The target is the DUF433 domain-containing protein from Xenococcus sp. PCC 7305.

Target sequence: MFSTIKLEDYFDFYSANDIRLKGHRVGIENILDYYLEGYTPEEINGNLPSLSLEEIHATITYYLHNRPQIDTYLADLTEDREQRYQEFYVNPPAIVRKLQAEMARRVTKKR

Starting nanobody, numbered sequentially along the chain: QVQLVESGGGLVQAGGSLRLSCAASGSIENARFAGWYRQAPGKQRELVAAIFFETIIKYADSVKGRFTLSRDNAKNTVYLQMNSLKPEDTAVYYCNVYRGGDYWGQGTQVTVSS

A model of the two together, with the target as the first chain:
């Protein structure tokens, strides 16, 4: 008897902006970034050796079937990372500033 | 701009049922995500049930077979039917909709007594 599997069964959907391969900590964007740069599934597997070719092909197929939705998903992830990078770089969280100041104080008082 | 209002939480004995409702102030049609999270004290928030891309329904393993997610687009409402409730289902349940933006409800307490 052939197994019955849906394409979405390859993924864990954690939130609107967090879709990962089931059983991995790899987000679909990590695979799709390679694919959109022109990498073959075999080349992607070489760069992500913990994944199977089946999982890589499933991700590409899922993308091609849902292209408008996934393109927006990828764009939203890129925009969100750029926003958080700028906020962190320009104005680090207060806890980070306090820890950096505390570490500097400890160095000047201790050997 | 969408506002979400949860209702239907409360205190229930183990084995009982509750139906949570999340009424949106605007359309939830074509939402990337519509569903429910929960957070127990001292624990991380976890996905309970959601509809992704209008058609993909996912449930946490801990609730499969007991909880049923549904929606009514005409009423802009998402429902979570919770059957066979257990004390470990005790949490604040949050509605989340992603549709051109990320929208959250205020949360509704569900308490399951043994």
């Amino acid at each position: 008897m052939f197994s019955t599997i849906k394409l979405e069964d390859y993924f864990d959907f954690y939130s609107a902006n967090d879709i990962r391969l089931k059983g991995h900590r790899v987000g679909i964007e990590n695979i799709l970034d390679y694919y959109l740069e022109g990498y073959t599934p075999e080349e992607i597997n070489g760069n992500l050796p913990s994944l199977s070719l089946e999982e890589i092909h499933a991700t590409i197929t899922y993308y091609l079937h849902n292209r408008p939705q996934i393109d927006t998903y990828l764009a939203d992830l890129t925009e969100d990372r750029e926003q958080r990078y700028q906020e962190f770089y320009v104005n680090p969280p207060a806890i980070v500033r306090k820890l950096q100041a505390e570490m500097a104080r400890r160095v000047t008082k201790k050997r | 701009q969408v506002q979400l209002v949860e209702s239907g939480g409360g205190l229930v004995q183990a084995g009982g049922s509750l139906r949570l409702s999340c009424a949106a102030s605007g359309s939830i049609e074509n939402a990337r995500f519509a569903g429910w999270y929960r957070q127990a004290p001292g624990k991380q928030r976890e996905l309970v049930a959601a509809i992704f891309f209008e058609t993909i329904i996912k449930y946490a393993d801990s609730v499969k077979g007991r909880f049923t997610l549904s929606r009514d687009n005409a009423k802009n409402t998402v429902y979570l039917q919770m059957n066979s409730l257990k004390p470990e289902d005790t949490a604040v349940y949050y509605c989340n909709v992603y549709r051109g933006g990320d929208y959250w409800g205020q949360g509704t307490q569900v308490t399951v007594s043994s």

Every structure and every effect on binding described here is predicted by computation, not measured.

The first candidate changes the binder's phenylalanine 53 to threonine, in CDR2, and is predicted to impair binding. The phenyl ring rests against target Ile19 and Gln69, whereas the threonine variant cannot be placed reliably on the target. A small, polar side chain probably covers too little of this patch.

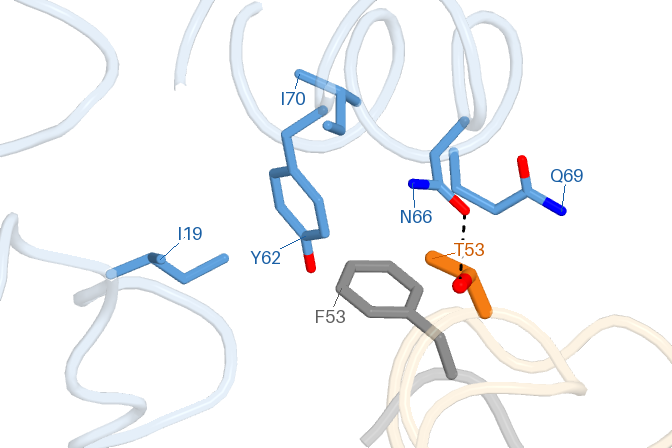
Phenylalanine 53 to threonine, with the old side chain in gray, the new one in orange and target residues, including Ile19 and Gln69, in blue. These views use one predicted model apiece and draw its polar contacts as dashes; the discussion ignores those that don't recur across predictions.

Next come three mutations together: arginine 32 to valine in CDR1, phenylalanine 53 to leucine, and tyrosine 98 to tryptophan in CDR3. The prediction is impaired binding. In the parent sequence, the best design so far, Arg32 hydrogen-bonds to target Asn17 and forms a salt bridge with target Asp76. Valine's side chain can do neither, but no dependable complex emerges and no single mutation can be blamed.

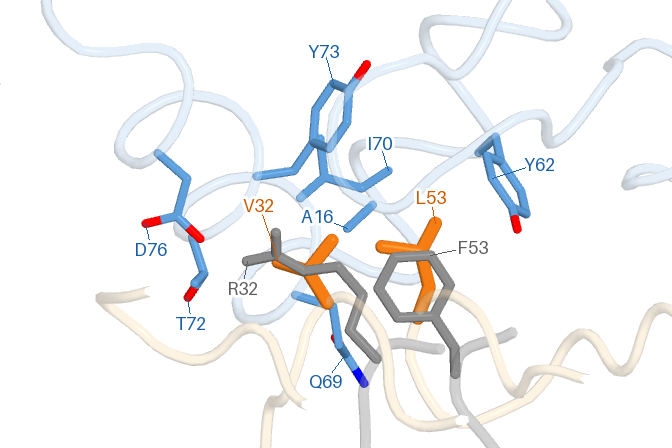
Arginine 32 to valine and phenylalanine 53 to leucine, near target Gln69, Tyr73 and Asp76.

Changing phenylalanine 53 to isoleucine is predicted to impair binding. The ring's packing against target Ile19 and Gln69 gives way to an uncertain arrangement. Since isoleucine is also hydrophobic, size or shape seems to matter here too.

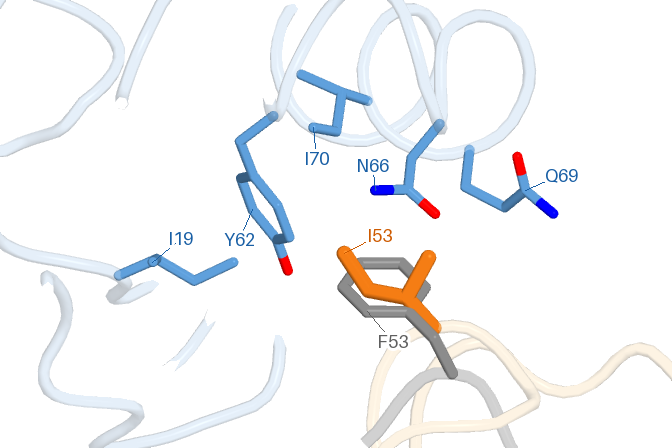
Phenylalanine 53 to isoleucine, beside target Ile19, Tyr62 and Gln69.

One position earlier in CDR2, phenylalanine 52 to valine impairs predicted binding. The original ring lies against target Phe13 and Ser15, on a strand. Valine may be too short to reach them, although the variant gives no trustworthy structure to check.

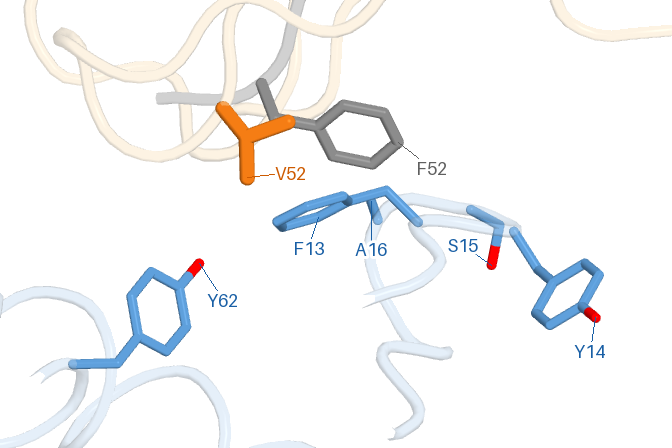
Phenylalanine 52 to valine, beside target Phe13 and Ser15.

Tyrosine 98 to phenylalanine leaves predicted binding about unchanged. Either ring sits against target Ala16 and Asn17, while removing the hydroxyl costs a hydrogen bond to target Asp76. That bond apparently contributes little. The starting design remains the parent sequence.

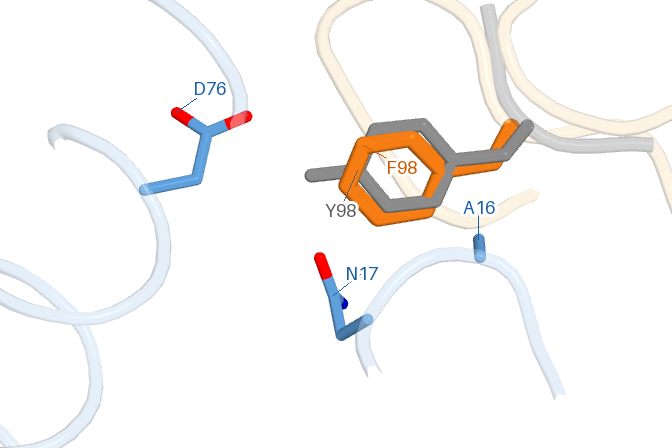
Tyrosine 98 to phenylalanine, with target Ala16, Asn17 and Asp76.

With lysine 58 to arginine, in CDR2, binding is predicted to improve. Arginine keeps lysine's contact with target Phe13 and adds a salt bridge to target Asp9. Its longer reach and flat, charged end plausibly suit an aromatic ring with an acid nearby. This candidate becomes the parent sequence.

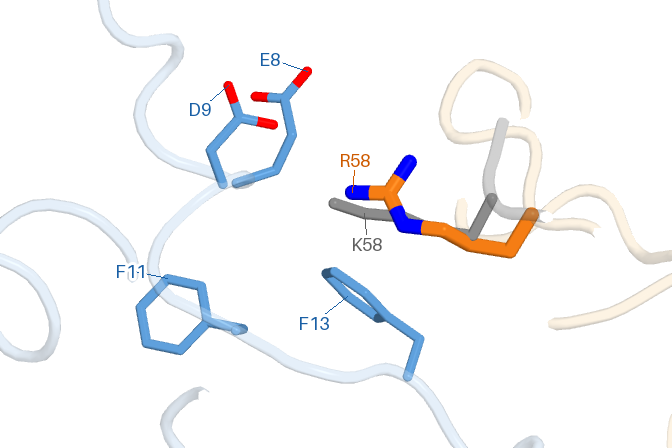
Lysine 58 to arginine, near target Asp9 and Phe13.

Another candidate combines asparagine 30 to glycine and alanine 31 to asparagine, in CDR1, with aspartate 102 to glutamate, in CDR3. It is predicted to improve binding. None of the old residues touches the target consistently; now Gly30 and Asn31 just graze target Gln69, and Glu102 still has no lasting contact.

Elsewhere, binder Arg32 trades packing on target Ala16 for Gln69 and Thr72, and binder Phe53 gains target Tyr62. Binder Phe33 leaves target Ser15, and the salt bridge from Arg58 to target Asp9 disappears. The benefit may come indirectly from a resettled CDR1, but no mutation is tested alone. All three are carried forward.

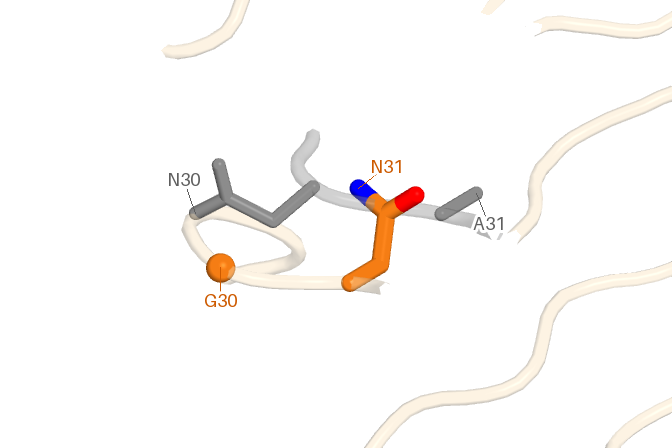
Asparagine 30 to glycine and alanine 31 to asparagine, with no target residue near enough to draw.

Phenylalanine 52 to tryptophan, phenylalanine 53 to tyrosine and glutamate 54 to aspartate together are predicted to impair binding. The nanobody shifts on the target. Its Trp52 keeps target Phe13 and hydrogen-bonds to the Ala16 backbone, but loses Ser15 and Ile19. Its Tyr53 leaves target Phe13, Ile19, Tyr62 and Ile70 for Thr72, Tyr73 and a hydrogen bond to Asp76. The shorter Asp54 loses glutamate's hydrogen bond to target Gln69. New polar contacts, including a salt bridge from binder Arg32 to target Asp80, apparently fail to repay the lost hydrophobic packing.

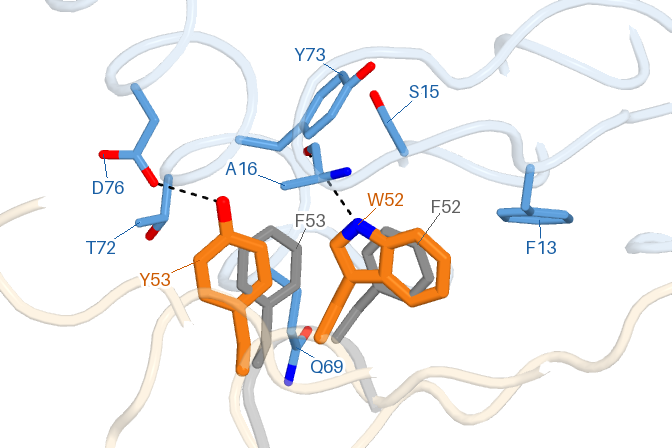
Phenylalanine 52 to tryptophan and phenylalanine 53 to tyrosine near target Phe13, Ala16 and Asp76, with the old binder overlaid on the new pose.

Isoleucine 56 to valine, in CDR2, is predicted to improve binding. Both side chains lie against target Glu8 and Phe13, so the contacts do not explain why trimming one carbon helps. Val56 joins the parent sequence.

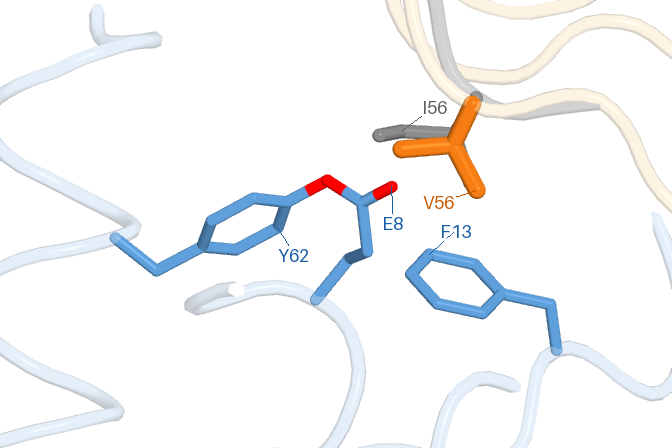
Isoleucine 56 to valine, beside target Glu8 and Phe13.

For phenylalanine 53 to lysine, the prediction is severely impaired binding. The parent's ring nestles among target Ile19, Tyr62, Gln69 and Ile70, while the variant finds no convincing placement. Burying a charge in this largely hydrophobic patch is probably costly.

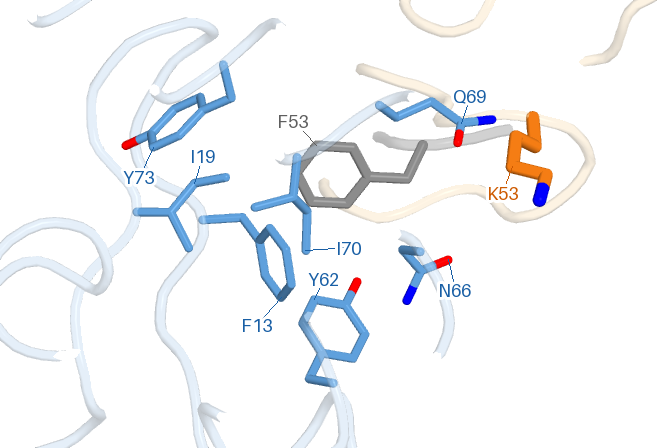
Phenylalanine 53 to lysine, overlaid on the parent's pose among target Ile19, Tyr62 and Ile70.

Phenylalanine 53 to leucine, now on its own, is predicted to leave binding much the same. Leucine keeps target Tyr62 and Ile70 and exchanges Ile19 and Gln69 for Asn66. Binder Phe52 also loses target Ile19, and binder Tyr98 its hydrogen bond to target Asn17. An aromatic ring thus seems optional at 53. Leucine may fit better than isoleucine because it branches farther from the backbone, though the two are tested in different parents. The parent sequence keeps Phe53.

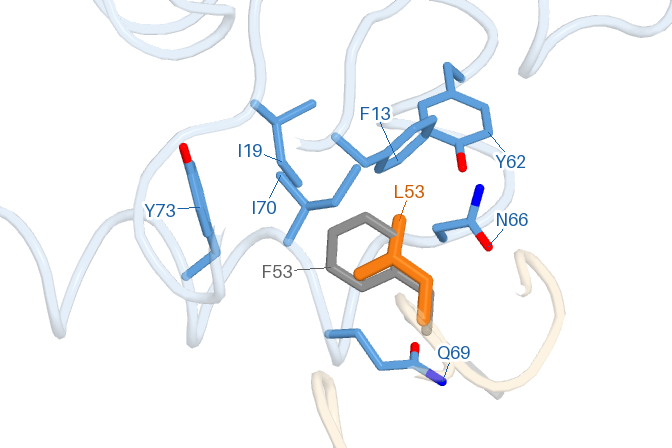
Phenylalanine 53 to leucine, among target Tyr62, Asn66 and Ile70.

Mutating arginine 58 to leucine is predicted to impair binding greatly. In the parent, Arg58 lies against target Phe13 without its earlier salt bridge; with leucine, the complex is poorly defined. A long, positive side chain may still be valuable near the target's acidic Glu8 and Asp9.

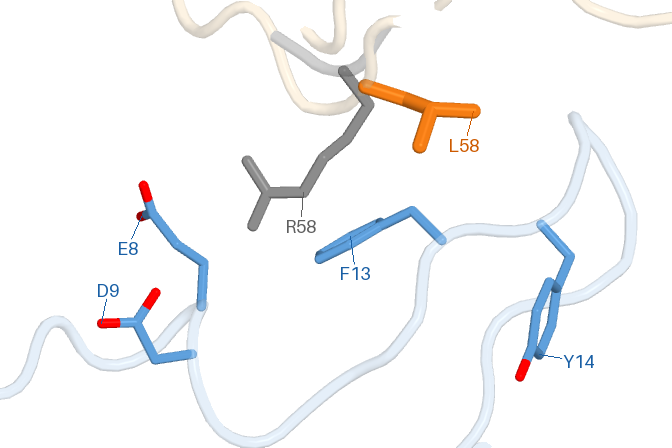
Arginine 58 to leucine, overlaid on the parent's pose near target Glu8, Asp9 and Phe13.

Tyrosine 98 to arginine sharply impairs predicted binding. The tyrosine covers target Ala16 and hydrogen-bonds to Asn17, and no reliable contacts can be assigned to its replacement. Given the earlier tolerance of phenylalanine, this position appears to favor an uncharged ring.

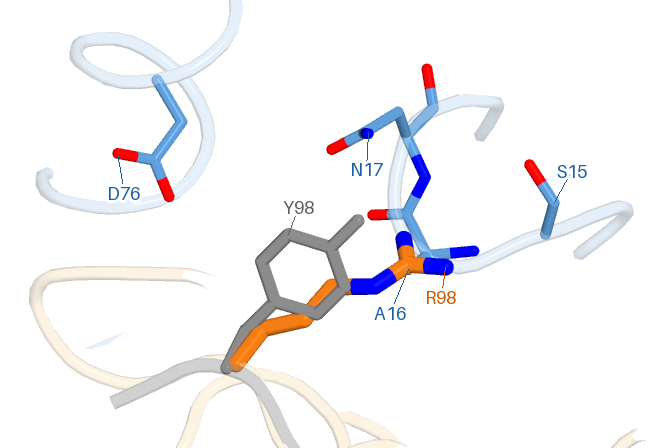
Tyrosine 98 to arginine, overlaid on the parent's pose near target Ala16 and Asn17.

The candidate carrying phenylalanine 52 to glutamate is predicted to impair binding heavily. Phe52 spans target Phe13, Ser15 and Ile19, whereas the variant has no clear docking position. A carboxylate would likely have to shed water here with little compensation.

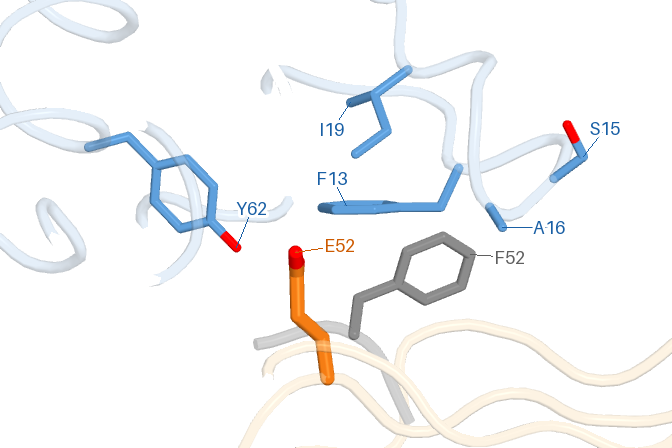
Phenylalanine 52 to glutamate, overlaid on the parent's pose beside target Phe13, Ser15 and Ile19.

When arginine 32 to isoleucine, phenylalanine 33 to isoleucine and tyrosine 98 to glutamine are combined, predicted binding is greatly impaired. Ile32 touches target Ala16, Thr72 and Tyr73, but lacks arginine's salt bridge to Asp76 and its hydrogen bonds to Asn17 and the Ala16 backbone. Binder Ile33 only brushes target Ala16, where the ring had packed. Binder Gln98 keeps target Ala16 but loses the bond to Asn17, and binder Phe52 slips off target Ile19. Losing arginine's polar network is a plausible cause, though its share cannot be separated.

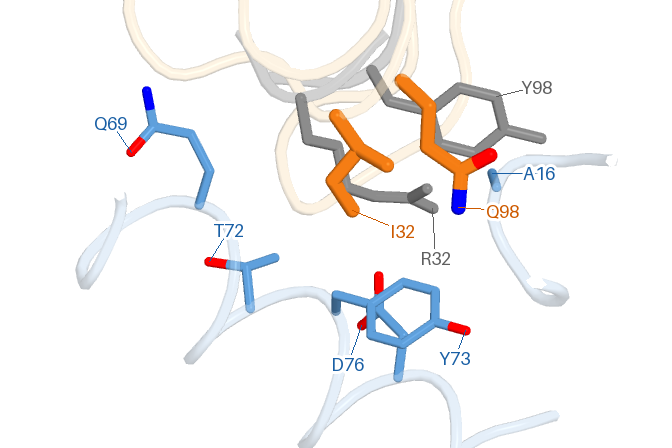
Arginine 32 to isoleucine and tyrosine 98 to glutamine near target Ala16, Tyr73 and Asp76, with the old binder overlaid on the new pose.

Arginine 32 to lysine, phenylalanine 33 to isoleucine and, in CDR3, asparagine 96 to threonine are jointly predicted to impair binding severely. All three original residues meet target Ala16, Asn96 only faintly, and the variant yields no credible complex. Lysine keeps the charge but may not reproduce arginine's hydrogen bonds; either accompanying mutation could also be responsible.

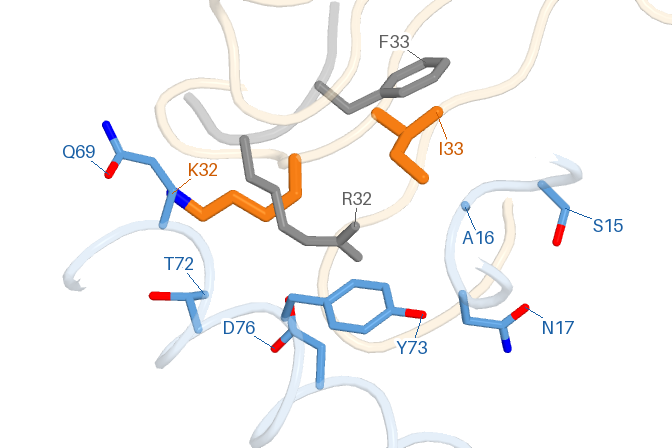
Arginine 32 to lysine and phenylalanine 33 to isoleucine, near target Ala16, Asn17 and Asp76.

With glycine 30 to asparagine, phenylalanine 52 to tyrosine and valine 56 to glycine, a large impairment of binding is predicted. The new contacts are uncertain. Glycine removes the side chain that meets target Glu8 and Phe13, tyrosine adds a hydroxyl to the ring beside target Ile19, and asparagine may restrict the loop near target Gln69. Any of these could contribute.

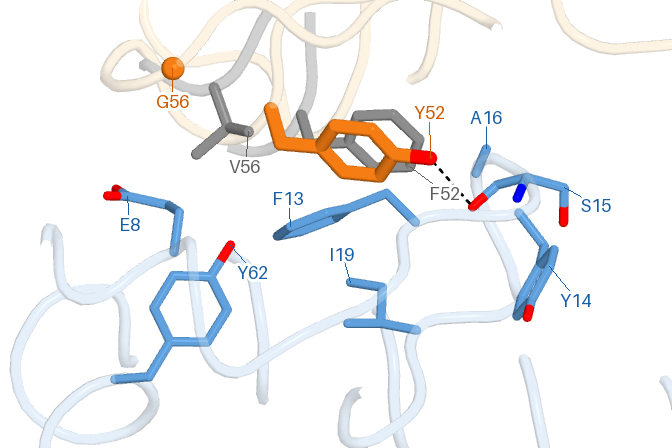
Phenylalanine 52 to tyrosine and valine 56 to glycine, near target Glu8, Phe13 and Ile19.

Combining asparagine 31 to arginine, phenylalanine 33 to tryptophan and phenylalanine 53 to aspartate is predicted to impair binding strongly. No well-defined complex results. The first two mutations enlarge residues near target Gln69 and Ala16, respectively. The third puts a charge where a ring met target Ile19, Tyr62 and Ile70, which the lysine result at 53 makes a reasonable suspect.

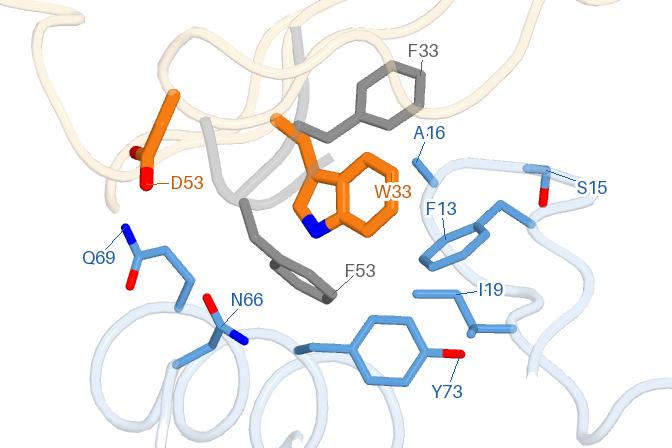
Phenylalanine 53 to aspartate and phenylalanine 33 to tryptophan, overlaid on the parent's pose near target Ala16, Ile19 and Gln69.

The best design overall carries asparagine 30 to glycine, alanine 31 to asparagine, isoleucine 56 to valine, lysine 58 to arginine and aspartate 102 to glutamate. Together these are predicted to improve binding greatly over the start, with moderate confidence in the modelled interface.

Its sequence is: QVQLVESGGGLVQAGGSLRLSCAASGSIEGNRFAGWYRQAPGKQRELVAAIFFETVIRYADSVKGRFTLSRDNAKNTVYLQMNSLKPEDTAVYYCNVYRGGEYWGQGTQVTVSS

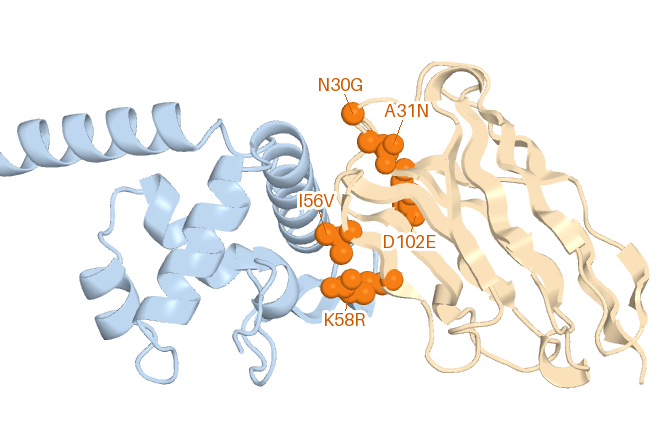
The whole final complex, with the target in pale blue, the binder in pale orange and side chains that differ from the start as orange spheres.

Against this target, the predictions favor a hydrophobic center in CDR2: phenylalanine at 52 against target Phe13, Ser15 and Ile19, and phenylalanine or leucine at 53 against target Tyr62 and Ile70. Alongside, they prefer valine at 56 and arginine at 58, both on target Phe13, while binder Glu54 supplies a hydrogen bond to target Gln69. At 98, they favor tyrosine or phenylalanine over target Ala16.

They also support keeping binder Arg32, which links target Ala16, Asn17 and Asp76, along with binder Phe33 and the set of Gly30, Asn31 and Glu102, although that evidence comes only from combined mutations. They disfavor charged or beta-branched side chains at 52 and 53, leucine at 58 and arginine at 98.